A nanobody on a helix-and-loop surface of sorbitol dehydrogenase

The surface covered here is largely greasy. On the target, a sorbitol dehydrogenase from Chloroflexota (the sequence may be a single domain of it), the nanobody lies over helical residues and the first strand and loop of the chain. Structures and binding effects alike are computed here, not measured. Numbering simply runs along each chain shown.

Target sequence: MDILVNNAGVIVVSPIEDVTPEDWDLIFDVNAKGLFFLSQIACVPMRKQSSGKIINMASGAGRTGDAYAAAYSASKATVMSITRCFAMAMGAYNVNVNGIAPGIVRTPFWDKLDDEFAQIFGNDPGDRWNEIAENVVLGRPGVAEDVVPMAIFLAGSGSDYITGQTYNVEGGIVMS
Starting nanobody sequence: EVQLVESGGGLVQAGGSLRLSCVASGIPIEYYLMAWYRQPPGNERDWVATILLGTKLYADSVKGRFTVSRDNAKNTLYLQMNSLEPEDTATYYCWDLRYDIWGQGTLVTVSS

Structure prediction before any mutation:
Amino acid sequence: MDILVNNAGVIVVSPIEDVTPEDWDLIFDVNAKGLFFLSQIACVPMRKQSSGKIINMASGAGRTGDAYAAAYSASKATVMSITRCFAMAMGAYNVNVNGIAPGIVRTPFWDKLDDEFAQIFGNDPGDRWNEIAENVVLGRPGVAEDVVPMAIFLAGSGSDYITGQTYNVEGGIVMS
Amino acid sequence: EVQLVESGGGLVQAGGSLRLSCVASGIPIEYYLMAWYRQPPGNERDWVATILLGTKLYADSVKGRFTVSRDNAKNTLYLQMNSLEPEDTATYYCWDLRYDIWGQGTLVTVSS
Repeated sequence: MDILVNNAGVIVVSPIEDVTPEDWDLIFDVNAKGLFFLSQIACVPMRKQSSGKIINMASGAGRTGDAYAAAYSASKATVMSITRCFAMAMGAYNVNVNGIAPGIVRTPFWDKLDDEFAQIFGNDPGDRWNEIAENVVLGRPGVAEDVVPMAIFLAGSGSDYITGQTYNVEGGIVMS
Repeated sequence: EVQLVESGGGLVQAGGSLRLSCVASGIPIEYYLMAWYRQPPGNERDWVATILLGTKLYADSVKGRFTVSRDNAKNTLYLQMNSLEPEDTATYYCWDLRYDIWGQGTLVTVSS
């Protein structure tokens, strides 16, 4: 087991007052608990071989929060803490554990989410998407191809002295 | 009541194939972390494969030969085992992370 990328994630969009225990449990069971225990399983062979790279997908929402994705945002903040904990535990075994916090990345998932926000706020579909792009310093939403080079870097030997870190890849919307 | 029931084990010749099934009752399996483990005779239980949402992981000993999948409509986890070797002889167990529950196991015997 040389490389684990924890990319699994779910989101439920709702105001805070509408978050259900069931939605909370789904989000945390996948985004946090699932990530933790998948990493635990991968760490067994990584300890034995004294090598490995774990890359955890967080989110810019885990740093800033989002009033309409509170459970998701909390789960992604938890991923950043799990990243630090595993880095501390696995350092003695020459295993790096790092994270990536993407900003707003346009995907079919986000297109559905934009439609849900338009229904909540009464906007036309796509208006929120354009407003988001205007607030990104680099002037556009991200695409998956913007995130892949960071994942490749963290998976390779160029990152051997980097552990416990979560890197923003978000076009200047989150500076931390 | 939450239960996992494995099936599909049996005797097979080396180089053969089997598909194991794990039917979940009382819980949905979509999205959630589930895994296959195996216990060879006289040995400890070893991890085989894990699925979480769209992510699949395999032990090095089975990578390229075994495939984990699930059918959400049937609430069933599968393990497709190809190119079976005598070293694959074991009782195979299905595991669910959320409830930390195991099935009863299904025996696979691979003859040389």

The target's helices offer Leu26, Val30, Phe37, Leu38 and Ile41, with Asp29 and Lys33 adding charge and Gly34 a spot without a side chain. Met1, Leu4, Ala8 and Gly9 supply the rest. In the starting model, the binder's Tyr31, Tyr32 and Leu33 (CDR1), Thr50, Leu52, Leu53 and Leu57 (CDR2) and Leu97 and Arg98 (CDR3) meet this surface. From the framework, Trp47 touches Ile41, and the side chain of Asp60 hydrogen-bonds to the backbone of Met1. Each step below makes one replacement in the running best, which at first is the starting design.

1. Problem: Leu53 lies in CDR2. The replacement L53T puts a smaller, partly polar side chain there. How does the prediction respond? Solution: L53T is a much poorer predicted binder, and the starting design stays the running best. Leu53 rests against the target's Ala8 and Gly9; with Thr53 the model no longer settles on a reliable bound arrangement. A likely reason is the loss of greasy surface.

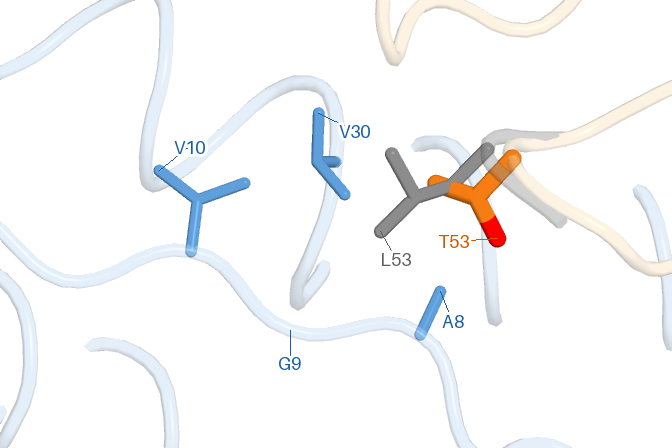
Close-up of L53T, with the old side chain gray, the new one orange and the target's Ala8, Gly9, Val10 and Val30 blue. Here and below, any dashes link polar atoms that lie close in one sampled model; a bond that most other predictions lack is treated as absent in the text.

2. Problem: Leu97 is in CDR3. The replacement L97F swaps it for a larger, aromatic side chain. Does the extra size help? Solution: Predicted affinity decreases sharply with L97F, so the running best is unchanged. Leu97 contacts the target's Lys33 and Phe37, whereas Phe97 comes with no trustworthy placement of the binder. The bulk of the ring may be more than this spot accepts.

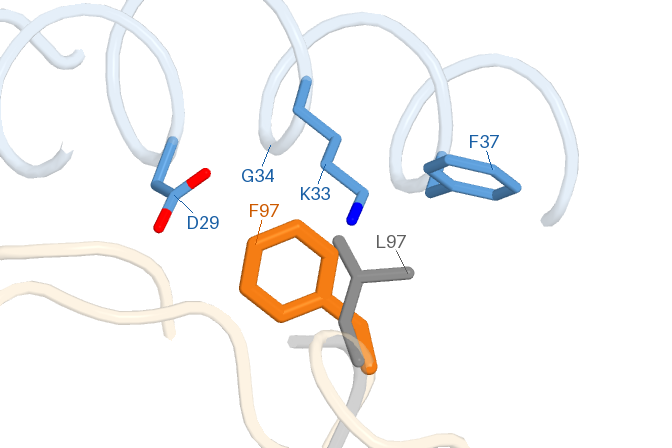
Close-up of L97F beside the target's Asp29, Lys33, Gly34 and Phe37.

3. Problem: In CDR1, Leu33 becomes a small, polar serine through L33S. Can the interface spare the leucine? Solution: L33S comes out far behind in the prediction and is not carried forward. Leu33 sits against the target's Gly34 and Leu38, and Ser33 leaves the model without a dependable pose. Serine probably offers too little nonpolar surface to replace it.

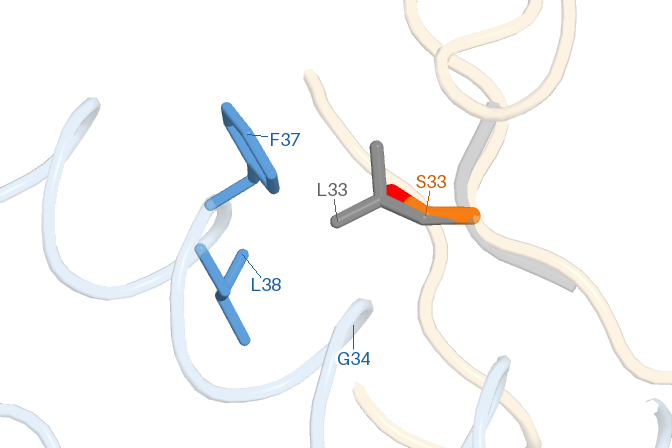
Close-up of L33S, laid onto the earlier design's pose, with the target's Gly34, Phe37 and Leu38.

4. Problem: The same leucine can give way to something bigger but still polar. The replacement L33H brings in a histidine ring. Is size enough? Solution: L33H is expected to reduce affinity by a wide margin, and Leu33 remains. Its contacts with the target's Gly34 and Leu38 have no reliable successor, since the complex is not confidently modelled. Histidine's polarity is a plausible cause beside a greasy leucine.

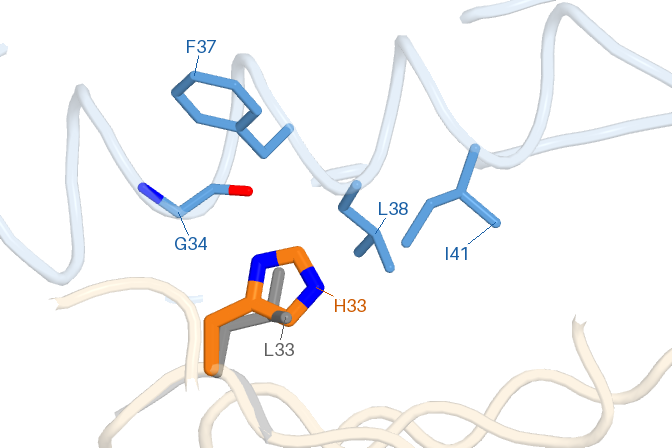
Close-up of L33H, laid onto the earlier design's pose, with the target's Gly34, Phe37, Leu38 and Ile41.

5. Problem: L33P tries a side chain that is nonpolar but compact, and ties it back to the main chain. Will that serve at position 33? Solution: The prediction again falls steeply, and the running best is still the starting design. What Leu33 holds at Gly34 and Leu38 of the target cannot be traced for Pro33, whose bound position is uncertain. Proline's rigidity and shorter reach may both count against it.

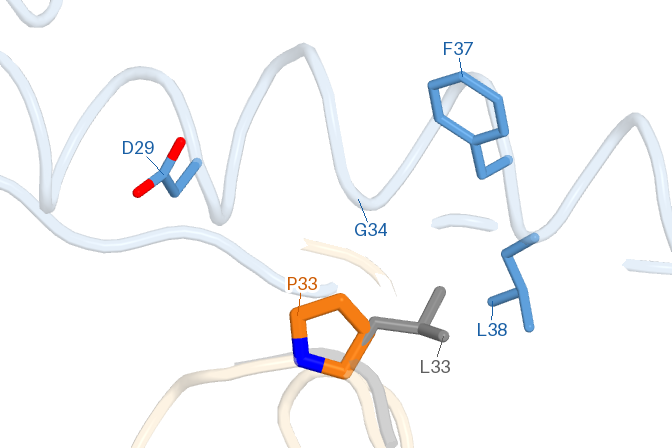
Close-up of L33P, laid onto the earlier design's pose, with the target's Asp29, Gly34, Phe37 and Leu38.

6. Problem: Thr55 sits in CDR2, at the edge of the contact area. The replacement T55W installs the largest natural side chain. Does it gain ground? Solution: T55W is a far poorer predicted binder and is dropped. Thr55 only grazes the target's Ala8 and Leu38, and with Trp55 the model finds no convincing way to dock. Tryptophan may simply be too large here.

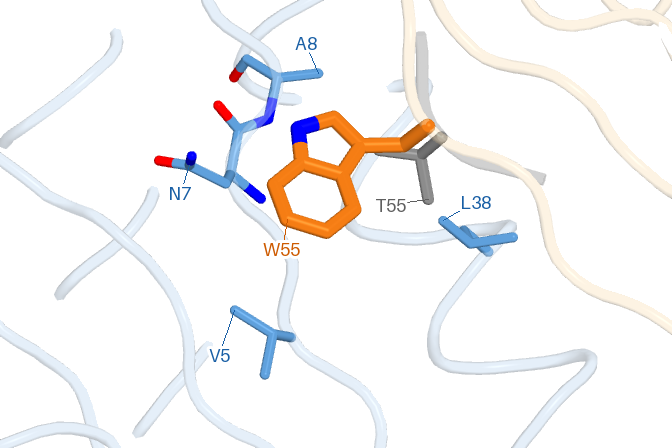
Close-up of T55W near the target's Val5, Asn7, Ala8 and Leu38.

7. Problem: Back at CDR3, L97M replaces leucine with an unbranched, more flexible side chain that is also nonpolar. What changes? Solution: L97M comes out ahead in the prediction and becomes the running best. Leu97 touches the target's Lys33 and Phe37; Met97 keeps both and adds Gly34, while Leu53 also picks up Val10. Methionine's flexibility probably helps it fit along this patch.

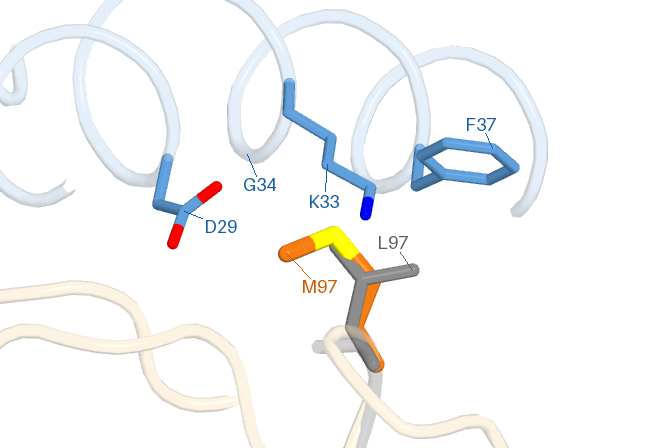
Close-up of L97M beside the target's Asp29, Lys33, Gly34 and Phe37.

8. Problem: With Met97 in place, L52P exchanges a CDR2 leucine for proline. Can a compact, rigid residue do its work? Solution: Predicted affinity decreases greatly, so Leu52 stays. It covers the target's Ala8, Val30 and Gly34, but Pro52 meets only Leu38. Nearby, Leu53 gains Val30 yet loses Gly9 and Val10, and Leu33 lets go of Phe37. The smaller side chain likely cannot span the same patch.

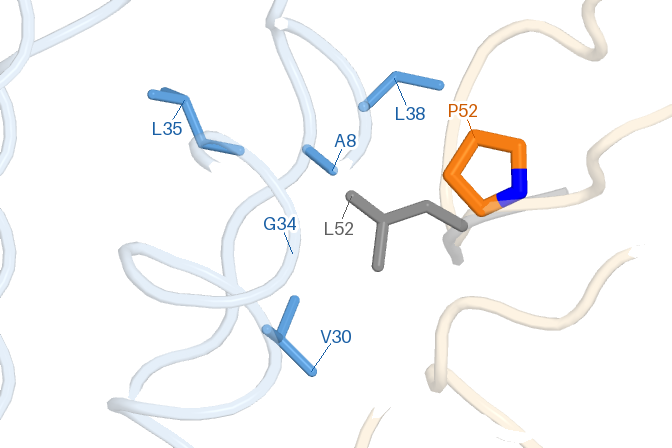
Close-up of L52P with the target's Ala8, Val30, Gly34, Leu35 and Leu38.

9. Problem: Tyr32 in CDR1 is near an acidic target residue, Asp29. The replacement Y32R offers a positive charge in place of an aromatic ring. Does the charge pay? Solution: Y32R is a poorer predicted binder, and the running best keeps Tyr32. The tyrosine contacts the target's Leu26 and Asp29, while Arg32 holds nothing steadily. Arg98 gains salt bridges to Asp25 and Asp29, and Tyr31 reaches Val10, but Leu53 loses Gly9 and Val10. The new charge apparently does not make up for the lost aromatic contact.

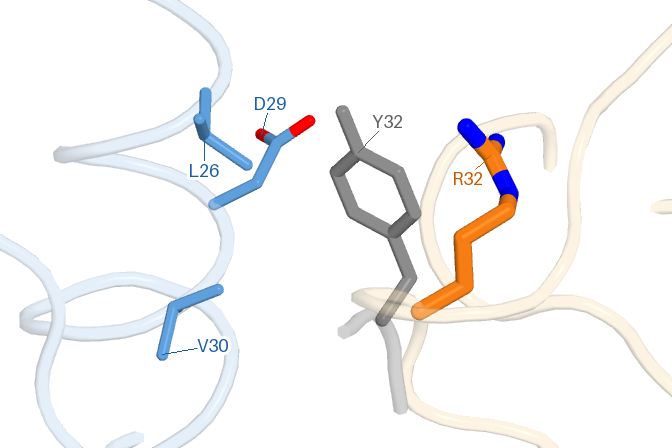
Close-up of Y32R near the target's Leu26, Asp29 and Val30.

10. Problem: Trp95 belongs to CDR3. W95F keeps an aromatic side chain but makes it smaller. Is the difference tolerated? Solution: W95F falls far behind in the prediction, and Trp95 is retained. This is hard to read from the interface, because Trp95 merely brushes the target's Ile41. The model gives no dependable pose for Phe95, and the contacts do not explain so large a drop.

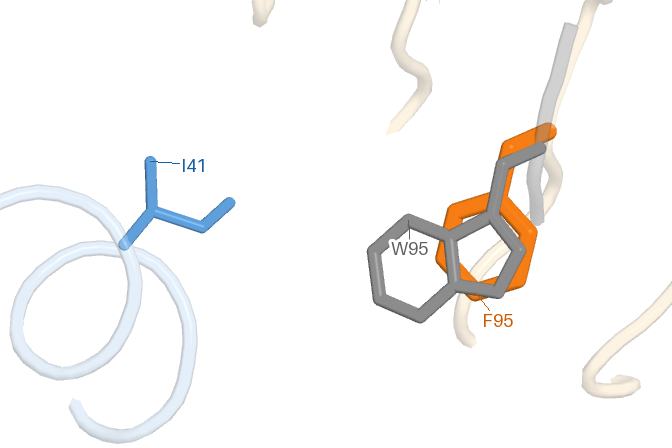
Close-up of W95F with the target's Ile41.

11. Problem: Position 53 comes up again, now with L53P on the running best that carries Met97. Does a nonpolar but rigid residue suit it? Solution: L53P is expected to reduce affinity strongly, so Leu53 remains. It contacts the target's Ala8, Gly9 and Val10; Pro53 has just a faint touch on Ala8, and neighbouring Leu52 loses Val30. Proline's smaller side chain probably covers too little of the loop.

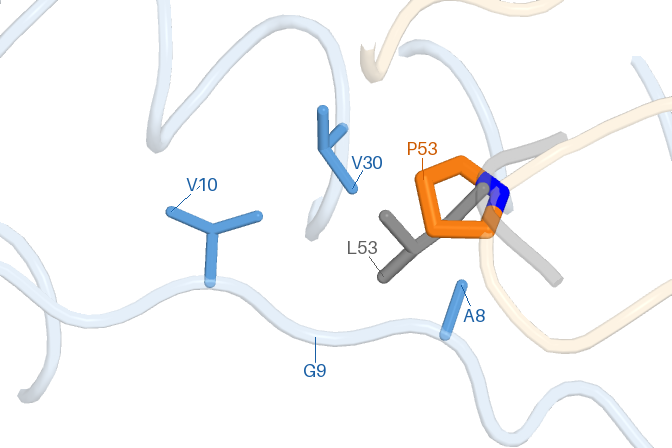
Close-up of L53P beside the target's Ala8, Gly9, Val10 and Val30.

12. Problem: Leu57, late in CDR2, becomes its isomer through L57I. The two are equally greasy and differ only in where the side chain branches. Can that matter? Solution: L57I is a better predicted binder, and Ile57 joins Met97 in the running best. Yet the contact list gets shorter: Leu57 meets the target's Met1, Leu4 and Leu38, and Ile57 only Met1 and Leu38. The contacts leave the gain unexplained.

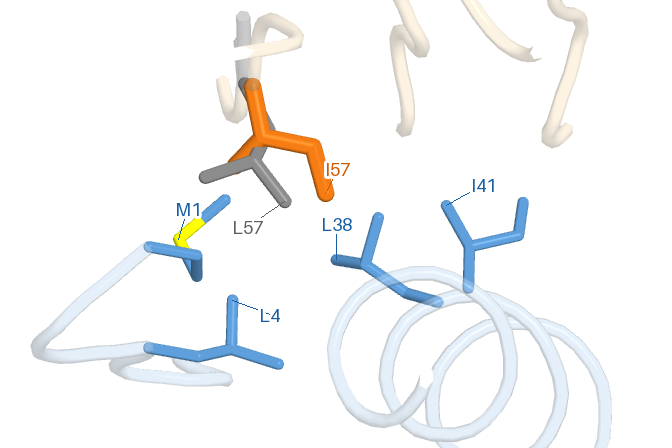
Close-up of L57I with the target's Met1, Leu4, Leu38 and Ile41.

13. Problem: Thr55 returns with T55S, which removes one methyl group and keeps the hydroxyl. Is that methyl important? Solution: Predicted affinity stays about the same, and the running best keeps Thr55. The threonine lightly touches the target's Val5, Ala8 and Leu38; Ser55 lightly touches Ala8 alone, while Ile57 regains Leu4. Such weak contacts probably leave little to lose.

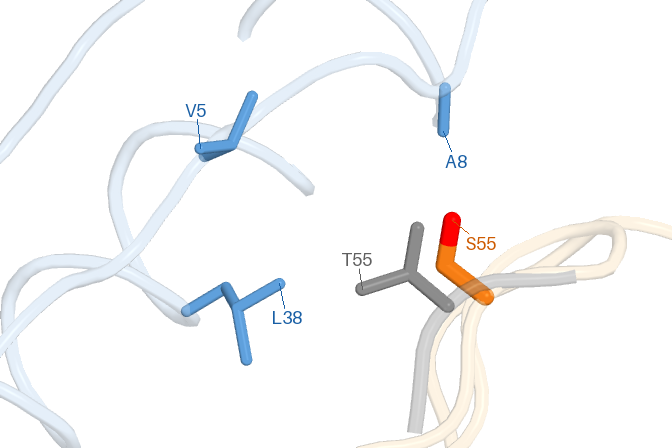
Close-up of T55S near the target's Val5, Ala8 and Leu38.

14. Problem: T55L places a mid-sized, fully nonpolar side chain at the same position. How does it compare with threonine? Solution: T55L is expected to enhance affinity, and the running best now carries Met97, Ile57 and Leu55. Thr55's light touches give way to firm contacts with the target's Ala8 and Leu38, though Val5 is no longer reached. More greasy surface against greasy neighbours is the likely benefit.

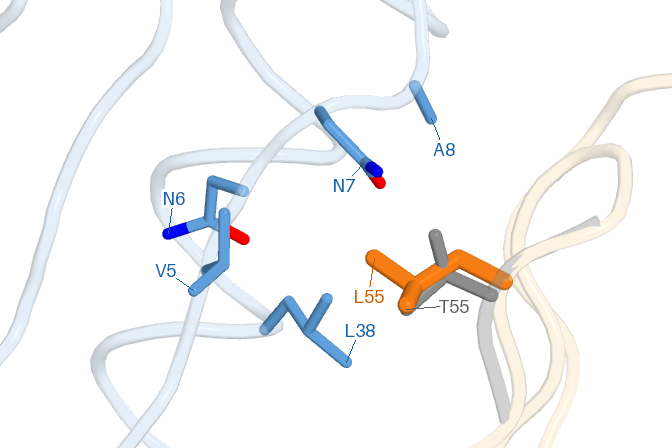
Close-up of T55L with the target's Val5, Asn6, Asn7, Ala8 and Leu38.

15. Problem: M97L puts leucine back in CDR3, this time alongside Ile57 and Leu55. Does methionine still matter in their company? Solution: M97L comes out behind in the prediction, so Met97 stays. Met97 contacts the target's Lys33, Gly34 and Phe37, and Leu97 gives up Gly34. That mirrors the earlier exchange, and suggests that methionine's longer reach is useful here.

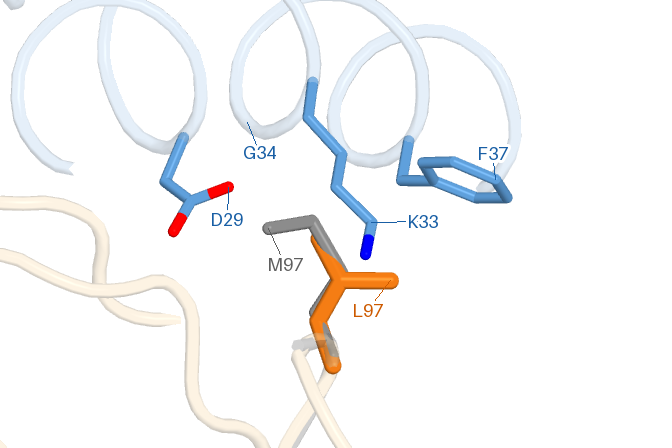
Close-up of M97L beside the target's Asp29, Lys33, Gly34 and Phe37.

16. Problem: Y32R is tried once more, with the surroundings in CDR2 now changed. Does arginine fare differently? Solution: It is again a poorer predicted binder, and Tyr32 is kept. Contacts with the target's Leu26 and Asp29 disappear, and Arg32 finds no steady replacement. Tyr31 gains Val10, but Leu52 loses Val30, Leu53 loses Val10 and Met97 loses Gly34. Losing the aromatic side chain likely outweighs any help from the charge.

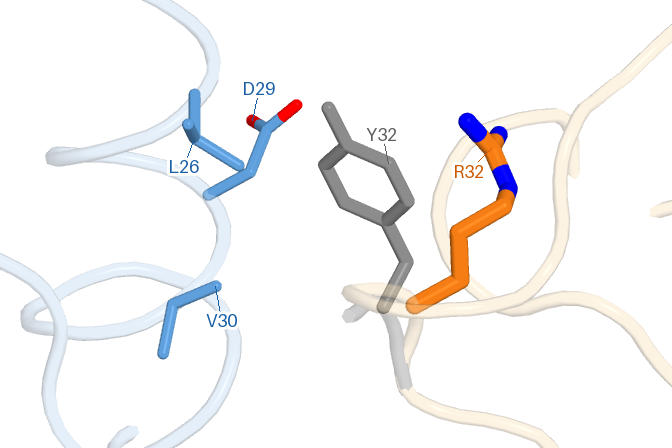
Close-up of Y32R, on the later running best, near the target's Leu26, Asp29 and Val30.

The overall best is the design with L97M, L57I and T55L, predicted to bind far better than the starting one.

Best design sequence: EVQLVESGGGLVQAGGSLRLSCVASGIPIEYYLMAWYRQPPGNERDWVATILLGLKIYADSVKGRFTVSRDNAKNTLYLQMNSLEPEDTATYYCWDMRYDIWGQGTLVTVSS

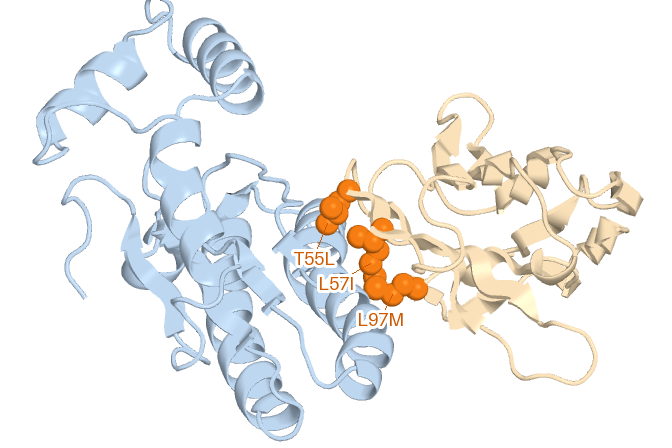
The whole complex, target pale blue and binder pale orange, with the side chains that differ from the start as orange spheres.

What does this target want from a binder? The predictions favor a mostly greasy face with sizes closely matched. Leu33, Leu52 and Leu53 carry much of it, against Gly34, Phe37 and Leu38, against Ala8, Val30 and Gly34, and against Ala8, Gly9 and Val10 in turn. Proline fares badly at all three, as do serine and histidine at 33 and threonine at 53. Position 55 favors leucine; serine merely equals threonine, and tryptophan appears too large. Position 97 favors methionine over leucine, with phenylalanine far behind. Isoleucine is preferred to leucine at 57, for reasons the contacts do not show, and Trp95 is best kept even though it hardly meets the target.

Polar partners have a place at the rim. Tyr32 beside Leu26 and Asp29 is favored over arginine in both settings tried, so an acidic neighbour alone is a weak argument for adding positive charge. Arg98 at Asp29 and Asp60 at the Met1 backbone look useful in the model, as do Tyr31, Trp47 and Thr50, but no replacement tests these five.